Scientist: The target is a helix-turn-helix protein from Bacillota: MNKNYIQIIRELREDNDYTQQQIAEKLGTSQTMYARYERGASELPIRHLIALSKLYGVSTDYILGLSKSK

The starting antibody Fv, with heavy (HC) and light (LC) chains each numbered sequentially, is: VH: EVQLVESGGGLVQPGGSLKLSCAASGFTISDHFIHWVRQASGKGLEWVGRIKIKADNSATAYAASMRGRLTISRDDSKNTAFLQMNSLKSDDTAMYYCVIGREFILDQWGQGTLVTVSS VL: DIVMTQSPLSLSVTPGEPASISCRSSQSFNPKRKHQFLEWYLQKPGQSPQPLIYLASFRASGVPDRFSGSGSGTDFTLKIIRVEAEDAGTYYCMQSVQLSYTFGQGTRLEIK

The two are predicted to dock like this:
């Protein structure tokens, strides 16, 4: 199944037991801005895509929904 | 070239006040949290607090030992952050660093400014 | 507050030999998380601290690959495969799991 990255980053966050505020703190952004990423109101910057790939230990292709392999 | 330069340190009497500045060059601070970390002479590092970006109303957090005596602020138009210290005690004597937080790490540290609280 | 305890507090190492520094937390880090918010910093004599390791195991930019970090839960380790003269200084671990962030007390590394 090809999930969009919005669904994938939300699921990764919930699976790791993080709140949106905790992730925003680590990315150096606002909770409000991070919430916009997770509902698709703002596009996720490449810098944050790379950071989330490192945080969750998955490939960027997995987060983008381009690969089922993590 | 990315730099953080702290200033405003010096000698102050117990009970006094001091305002430290942290001027950034080579980048803009508007998208970054600013942290303050201190180090007493010959001692370890102690996280003091941080201020969030404007989108989070520049929300602050402080170490419990410092609450009520410190105010961290920022002026993004001057590319500068501040640490206001009040009711200073002798054990506040330390080198004070401002620090840019990147993802998962306190990345860019300034050179520090020395605060001495002595009667 | 989470207390971070380092050991040893001081060590002296011959150039080219390995070094290992331990950091223990008073609270276990959340086991559901893939990576742990544990960082390492080096303060060389007369300098400001500089980042070494983040997420317990990732090297910060420009950090030589002789430095490695590992650990989870309560026990974390920084290793230097072959110590060099420029590695002298004080090493600090820090937890960034929750506010207030807290550092270990530091480990002074001296080069013989």

Colleague: All structures and binding changes here are computed, and none is confirmed by measurement.

Scientist: Does HC G101Q + LC V97D improve binding?

Colleague: Yes, it is predicted to, and this mutant becomes the current lead. Neither old residue makes steady contact. HC Gln101 reaches from CDR-H3 to hydrogen-bond with the backbone of target Glu25 and Lys26, while LC Asp97 only grazes Lys26. The glutamine looks more useful, but the swaps aren't separated.

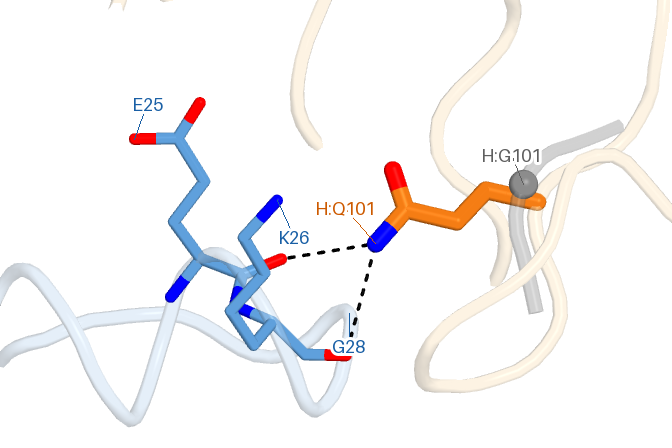
HC G101Q beside target Glu25, Lys26 and Gly28, with the old side chain gray, the new one orange and target residues blue. Each close-up shows one of several predicted models, with close polar atoms joined by dashes; a bond that most other predictions lack is treated as absent in the text.

Scientist: Is binding diminished with LC Y101P?

Colleague: Yes, predicted binding falls. LC Tyr101, in CDR-L3, hydrogen-bonds to target Glu25 and Lys26. Proline has no polar group to offer and loses both bonds.

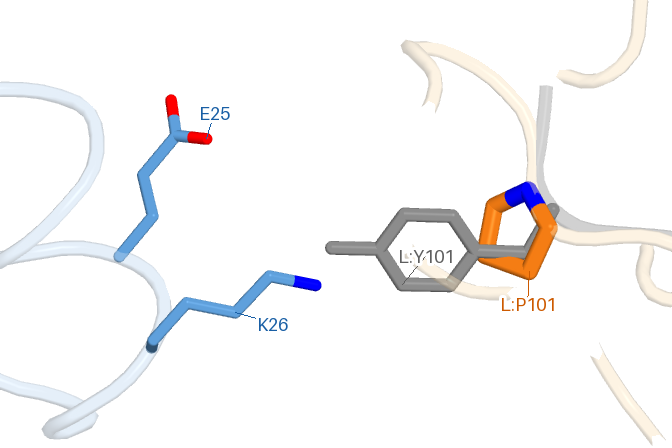
LC Y101P with target Glu25 and Lys26.

Scientist: Should I prioritize LC R33H + L99N?

Colleague: Yes, predicted binding rises, making this the current lead. In CDR-L1, His33 keeps arginine's packing on target Asn16 and Tyr18 and its bond to the Asn16 backbone, but trades a bond to the Asp17 backbone for one to Tyr18. LC Asn99 gives up leucine's faint contact with target Glu25. Either swap could be responsible.

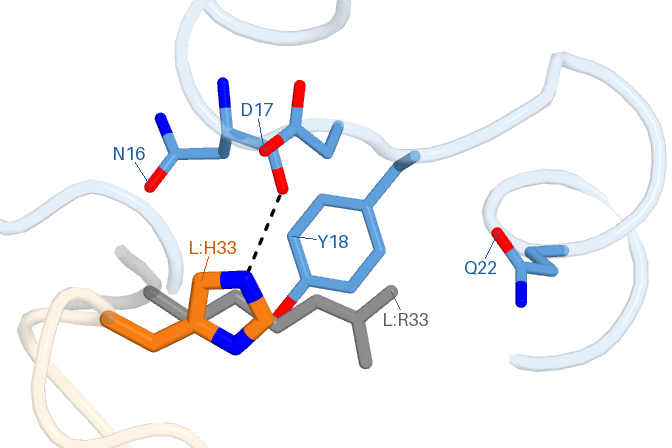
LC R33H with target Asn16, Asp17, Tyr18 and Gln22.

Scientist: Does LC Y101N help or hurt?

Colleague: It hurts, in the predictions. Asparagine loses tyrosine's hydrogen bond to target Lys26, and LC Ser96 loses a bond to that lysine too. Taken with the proline result, this suggests the position needs reach as well as polarity.

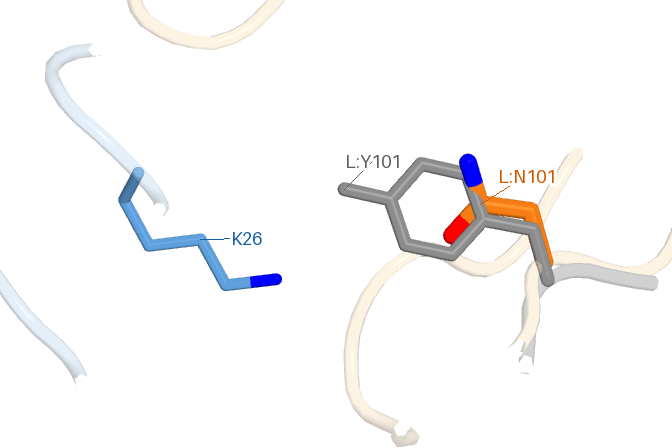
LC Y101N with target Lys26.

Scientist: Should HC K52H + LC L55R be avoided?

Colleague: Yes, predicted binding drops sharply and the pose shifts. HC Lys52's salt bridge to target Glu25 disappears, with histidine merely brushing target Thr29. LC Arg55 bonds to the backbone of target Leu55 but loses leucine's packing on target Lys54. Removing a charge pair and placing arginine near a lysine could both be costly.

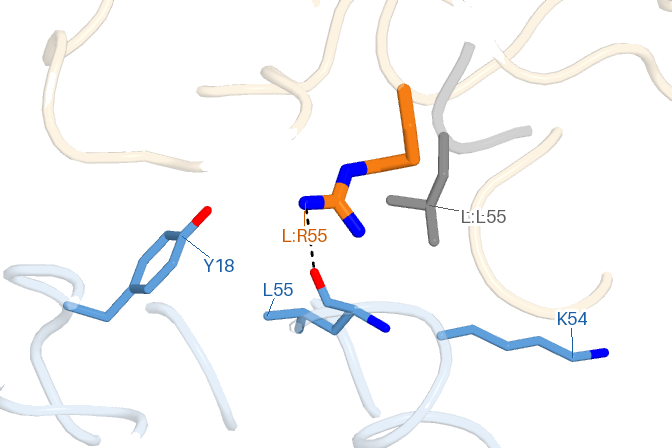
LC L55R with target Tyr18, Lys54 and Leu55.

Scientist: Does HC F33K + LC K32Y bind more tightly than the current lead?

Colleague: No, it is predicted to bind far less tightly. In the lead, HC Phe33 lies against target Glu25, Gly28 and Thr29, and LC Lys32 forms a salt bridge with target Asp17. The swaps remove that ring and that charge, but the mutant has no reliable modelled pose, so its contacts are unknown.

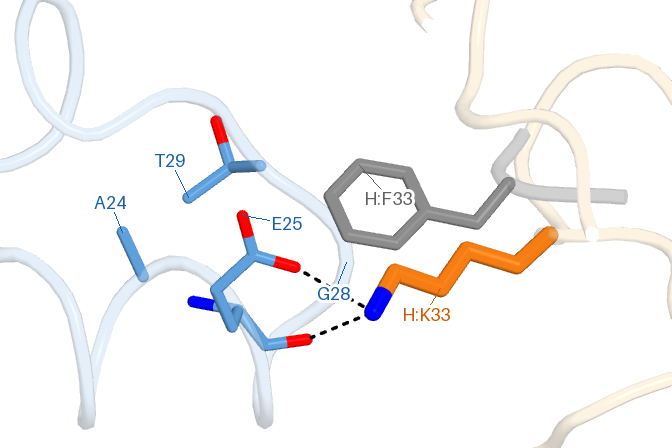
HC F33K with target Ala24, Glu25, Gly28 and Thr29.

Scientist: Does HC D56R + LC S96T improve binding?

Colleague: No, predicted binding is much worse. In CDR-H2, Asp56 rests on target Ser30 and bonds to the Gln31 backbone; the longer arginine bonds to target Thr32 instead. LC Thr96 keeps serine's bonds to target Lys26. HC Glu103 also loses contact with target Leu27, His48 and Ala51, so the disturbance seems to spread, whichever swap starts it.

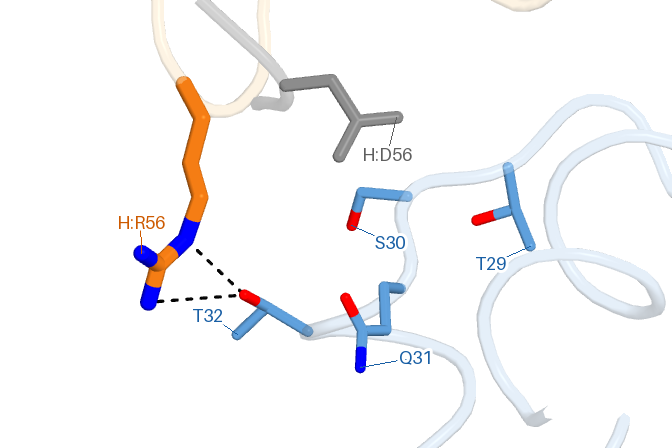
HC D56R with target Thr29, Ser30, Gln31 and Thr32.

Scientist: Is binding diminished with LC N99D?

Colleague: No, predicted binding is about the same, and the lead keeps asparagine, which has no steady contact. Aspartate puts a negative charge near target Glu25, whose salt bridge passes from HC Lys52 to HC Arg50. That exchange may explain why the repulsion is tolerated.

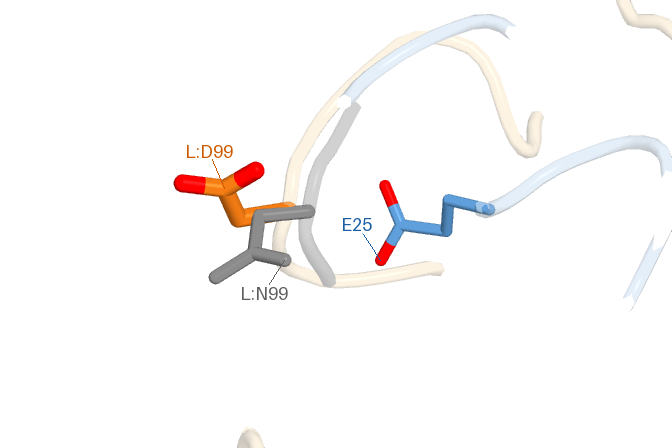
LC N99D with target Glu25.

Scientist: Should I prioritize HC I53L + LC K34P?

Colleague: There's no particular reason to; predicted binding is essentially unchanged, so the lead stays. HC Leu53 covers target Thr29 and Ser30 as the similarly sized isoleucine does. LC Pro34 keeps lysine's contact with target Tyr56 but loses Gly57, apparently at little cost.

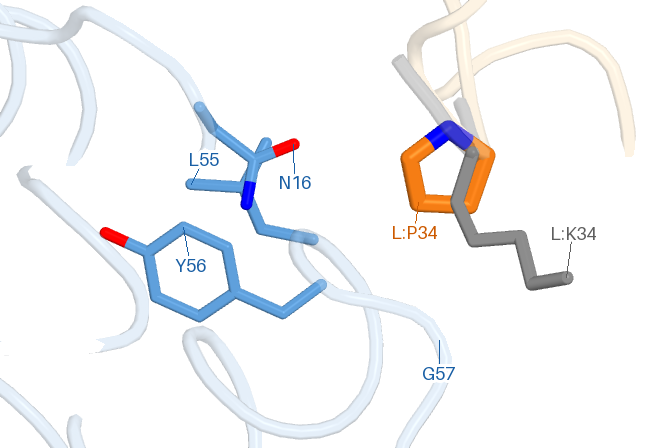
LC K34P with target Asn16, Leu55, Tyr56 and Gly57.

Scientist: Does LC F58H help or hurt?

Colleague: It is predicted to hurt. Both rings sit against target Lys54 from CDR-L2, though the more polar histidine may suit lysine's hydrocarbon stem less well. Elsewhere, LC His33 lets go of target Asn16, and HC Asp56 loses its bond to target Gln31.

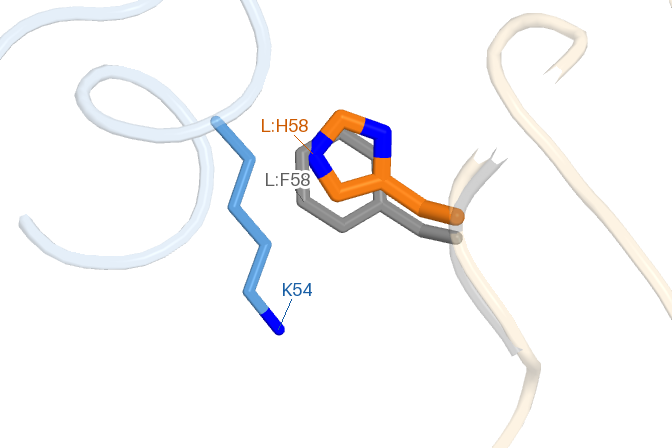
LC F58H with target Lys54.

Scientist: Should LC F58L be avoided?

Colleague: Yes, predicted binding drops. Leucine also touches target Lys54, yet HC Asp56's bond and LC His33's packing on target Asn16 go again. Perhaps this site needs a ring that is both flat and nonpolar, but the local contacts don't explain the loss.

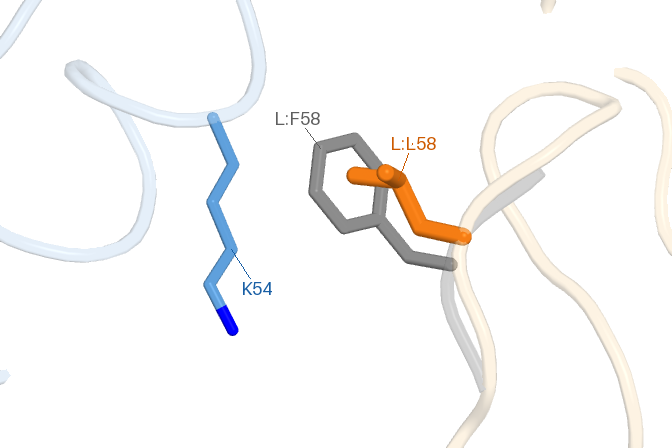
LC F58L with target Lys54.

Scientist: Does LC F37Q + S96D bind more tightly than the current lead?

Colleague: No, far less tightly, by prediction. LC Phe37 spans target Tyr18, Lys26 and Leu55, whereas glutamine contacts only Lys26, albeit with a hydrogen bond. LC Asp96 loses serine's bonds to that lysine despite its complementary charge. Fit seems to matter more here than added polarity, though the two losses can't be separated.

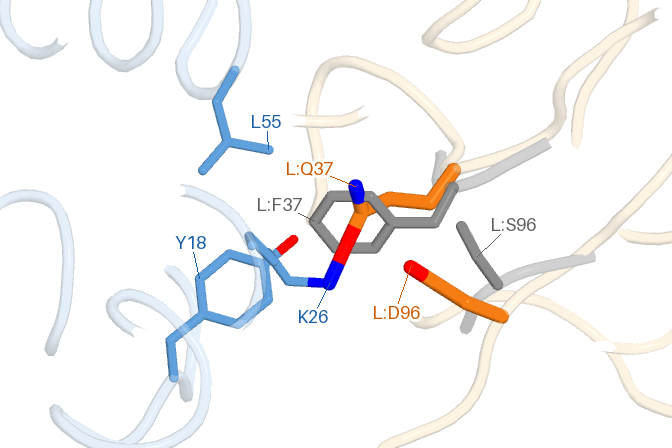
LC F37Q + S96D with target Tyr18, Lys26 and Leu55.

Scientist: Does HC F104R improve binding?

Colleague: No, it is predicted to be far worse, and no dependable pose emerges. HC Phe104, in CDR-H3, nestles among target Lys26, Leu27, Ala51 and Leu55. Arginine would probably force a positive charge into a mostly hydrophobic patch beside a lysine.

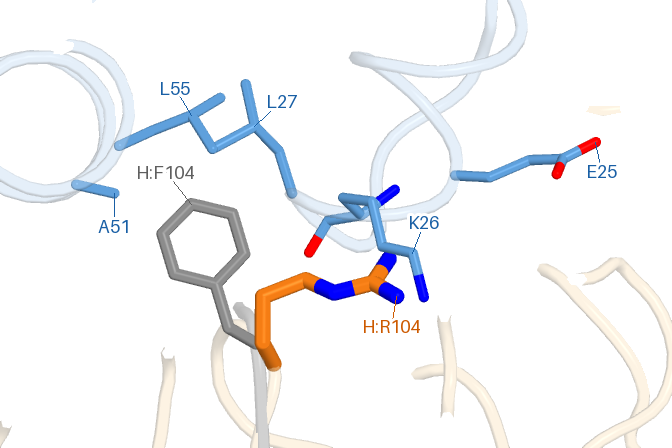
HC F104R laid onto the earlier design's pose, with target Glu25, Lys26, Leu27, Ala51 and Leu55.

Scientist: Is binding diminished with LC H35N?

Colleague: No, predicted binding is enhanced, and this becomes the current lead. The smaller asparagine keeps histidine's hydrogen bond from CDR-L1 to the backbone of target Lys54, while HC Glu103 loses contact with target Leu27. The contacts don't account for the gain.

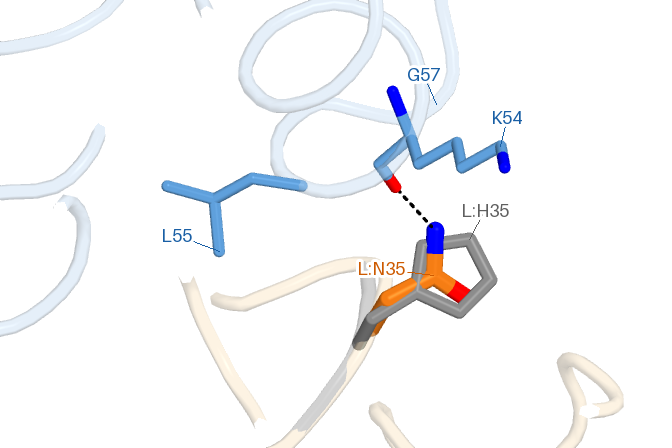
LC H35N with target Lys54, Leu55 and Gly57.

Scientist: Should I prioritize HC F33L + LC N35D?

Colleague: No, predicted binding falls steeply. HC Leu33 touches only target Gly28, losing the ring's contacts with Glu25 and Thr29. LC Asp35 loses the bond to the target Lys54 backbone, plausibly because aspartate cannot donate a hydrogen to a carbonyl as asparagine and histidine can. Both swaps may contribute.

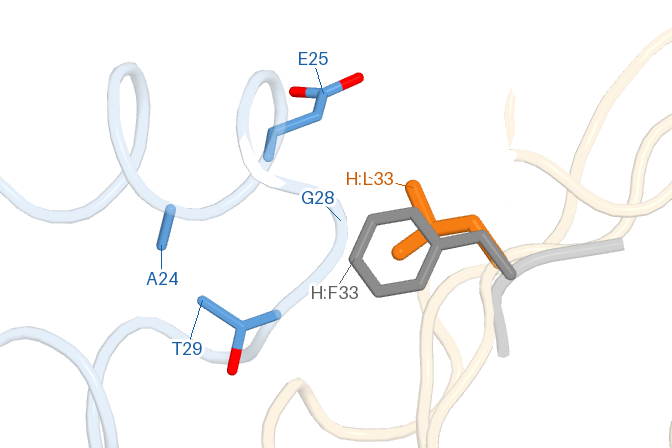
HC F33L with target Ala24, Glu25, Gly28 and Thr29.

Scientist: Does LC F37I + F58W help or hurt?

Colleague: It is predicted to hurt badly. LC Ile37 still contacts target Lys26 and Leu55 but misses Tyr18, and LC Trp58 rests on target Lys54 as phenylalanine does. HC Gln101 and LC Ser96 each lose a bond to target Lys26. Changed bulk at either site may unsettle the fit.

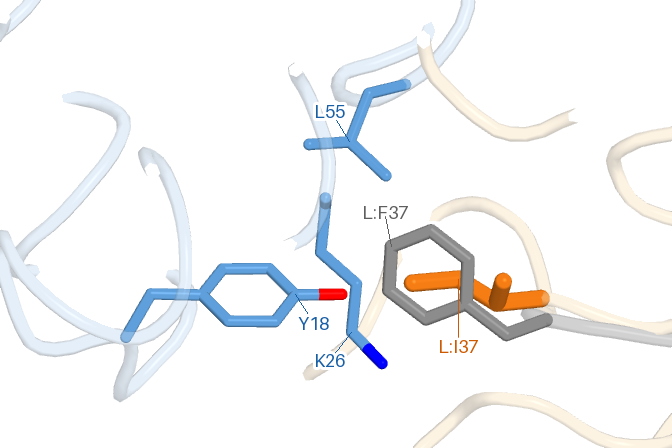
LC F37I with target Tyr18, Lys26 and Leu55.

Scientist: Should HC Q101L + LC H33R be avoided?

Colleague: Yes, predicted binding drops. Leucine's side chain cannot make glutamine's bonds to the backbone of target Glu25 and Lys26. LC Arg33 regains the target Asp17 backbone but loses histidine's bond to Tyr18. This fits the earlier gains involving HC Gln101 and LC His33, without isolating either.

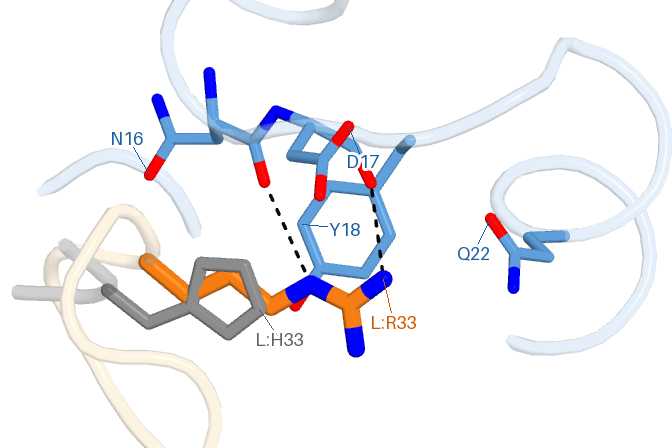
LC H33R with target Asn16, Asp17, Tyr18 and Gln22.

Scientist: Which design comes out best overall?

Colleague: The one carrying HC G101Q and LC R33H + H35N + V97D + L99N. It is predicted to bind far better than the start, with a confidently modelled interface. Its sequence is: VH: EVQLVESGGGLVQPGGSLKLSCAASGFTISDHFIHWVRQASGKGLEWVGRIKIKADNSATAYAASMRGRLTISRDDSKNTAFLQMNSLKSDDTAMYYCVIQREFILDQWGQGTLVTVSS VL: DIVMTQSPLSLSVTPGEPASISCRSSQSFNPKHKNQFLEWYLQKPGQSPQPLIYLASFRASGVPDRFSGSGSGTDFTLKIIRVEAEDAGTYYCMQSDQNSYTFGQGTRLEIK

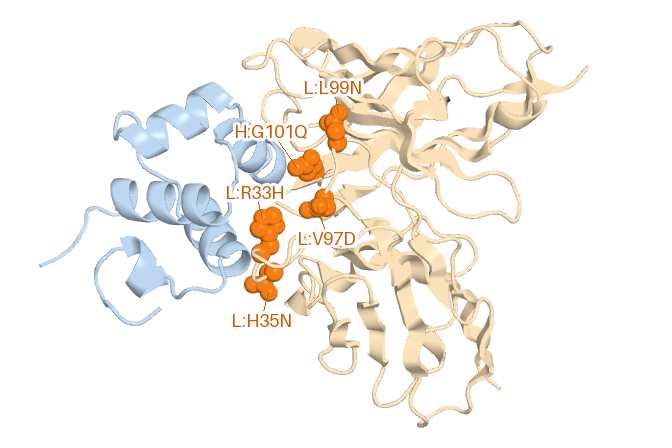
The whole final complex, with the target pale blue, the binder pale orange and side chains that differ from the start as orange spheres.

Scientist: What does this target want from a binder?

Colleague: The predictions favor phenylalanine on its nonpolar surfaces: HC Phe104 at target Leu27, Ala51 and Leu55, and LC Phe58 at target Lys54. Paired swaps also point to keeping HC Phe33 over target Gly28 and LC Phe37 beside target Tyr18.

Around those rings, they favor polar groups with the right reach. HC Gln101, LC Ser96 and LC Tyr101 hold the target's Glu25–Lys26 stretch, LC His33 bonds to target Asn16 and Tyr18, and LC Asn35 and HC Asp56 bond to the target backbone. The best design also pairs HC Lys52, HC Glu103 and LC Lys32 with target Glu25, Arg47 and Asp17, respectively.

HC position 53 and LC positions 34 and 99 appear more forgiving. The predictions argue against putting charge in the hydrophobic patch, shortening LC Tyr101, replacing the phenylalanines, or giving up an established hydrogen bond for a charge that only looks complementary.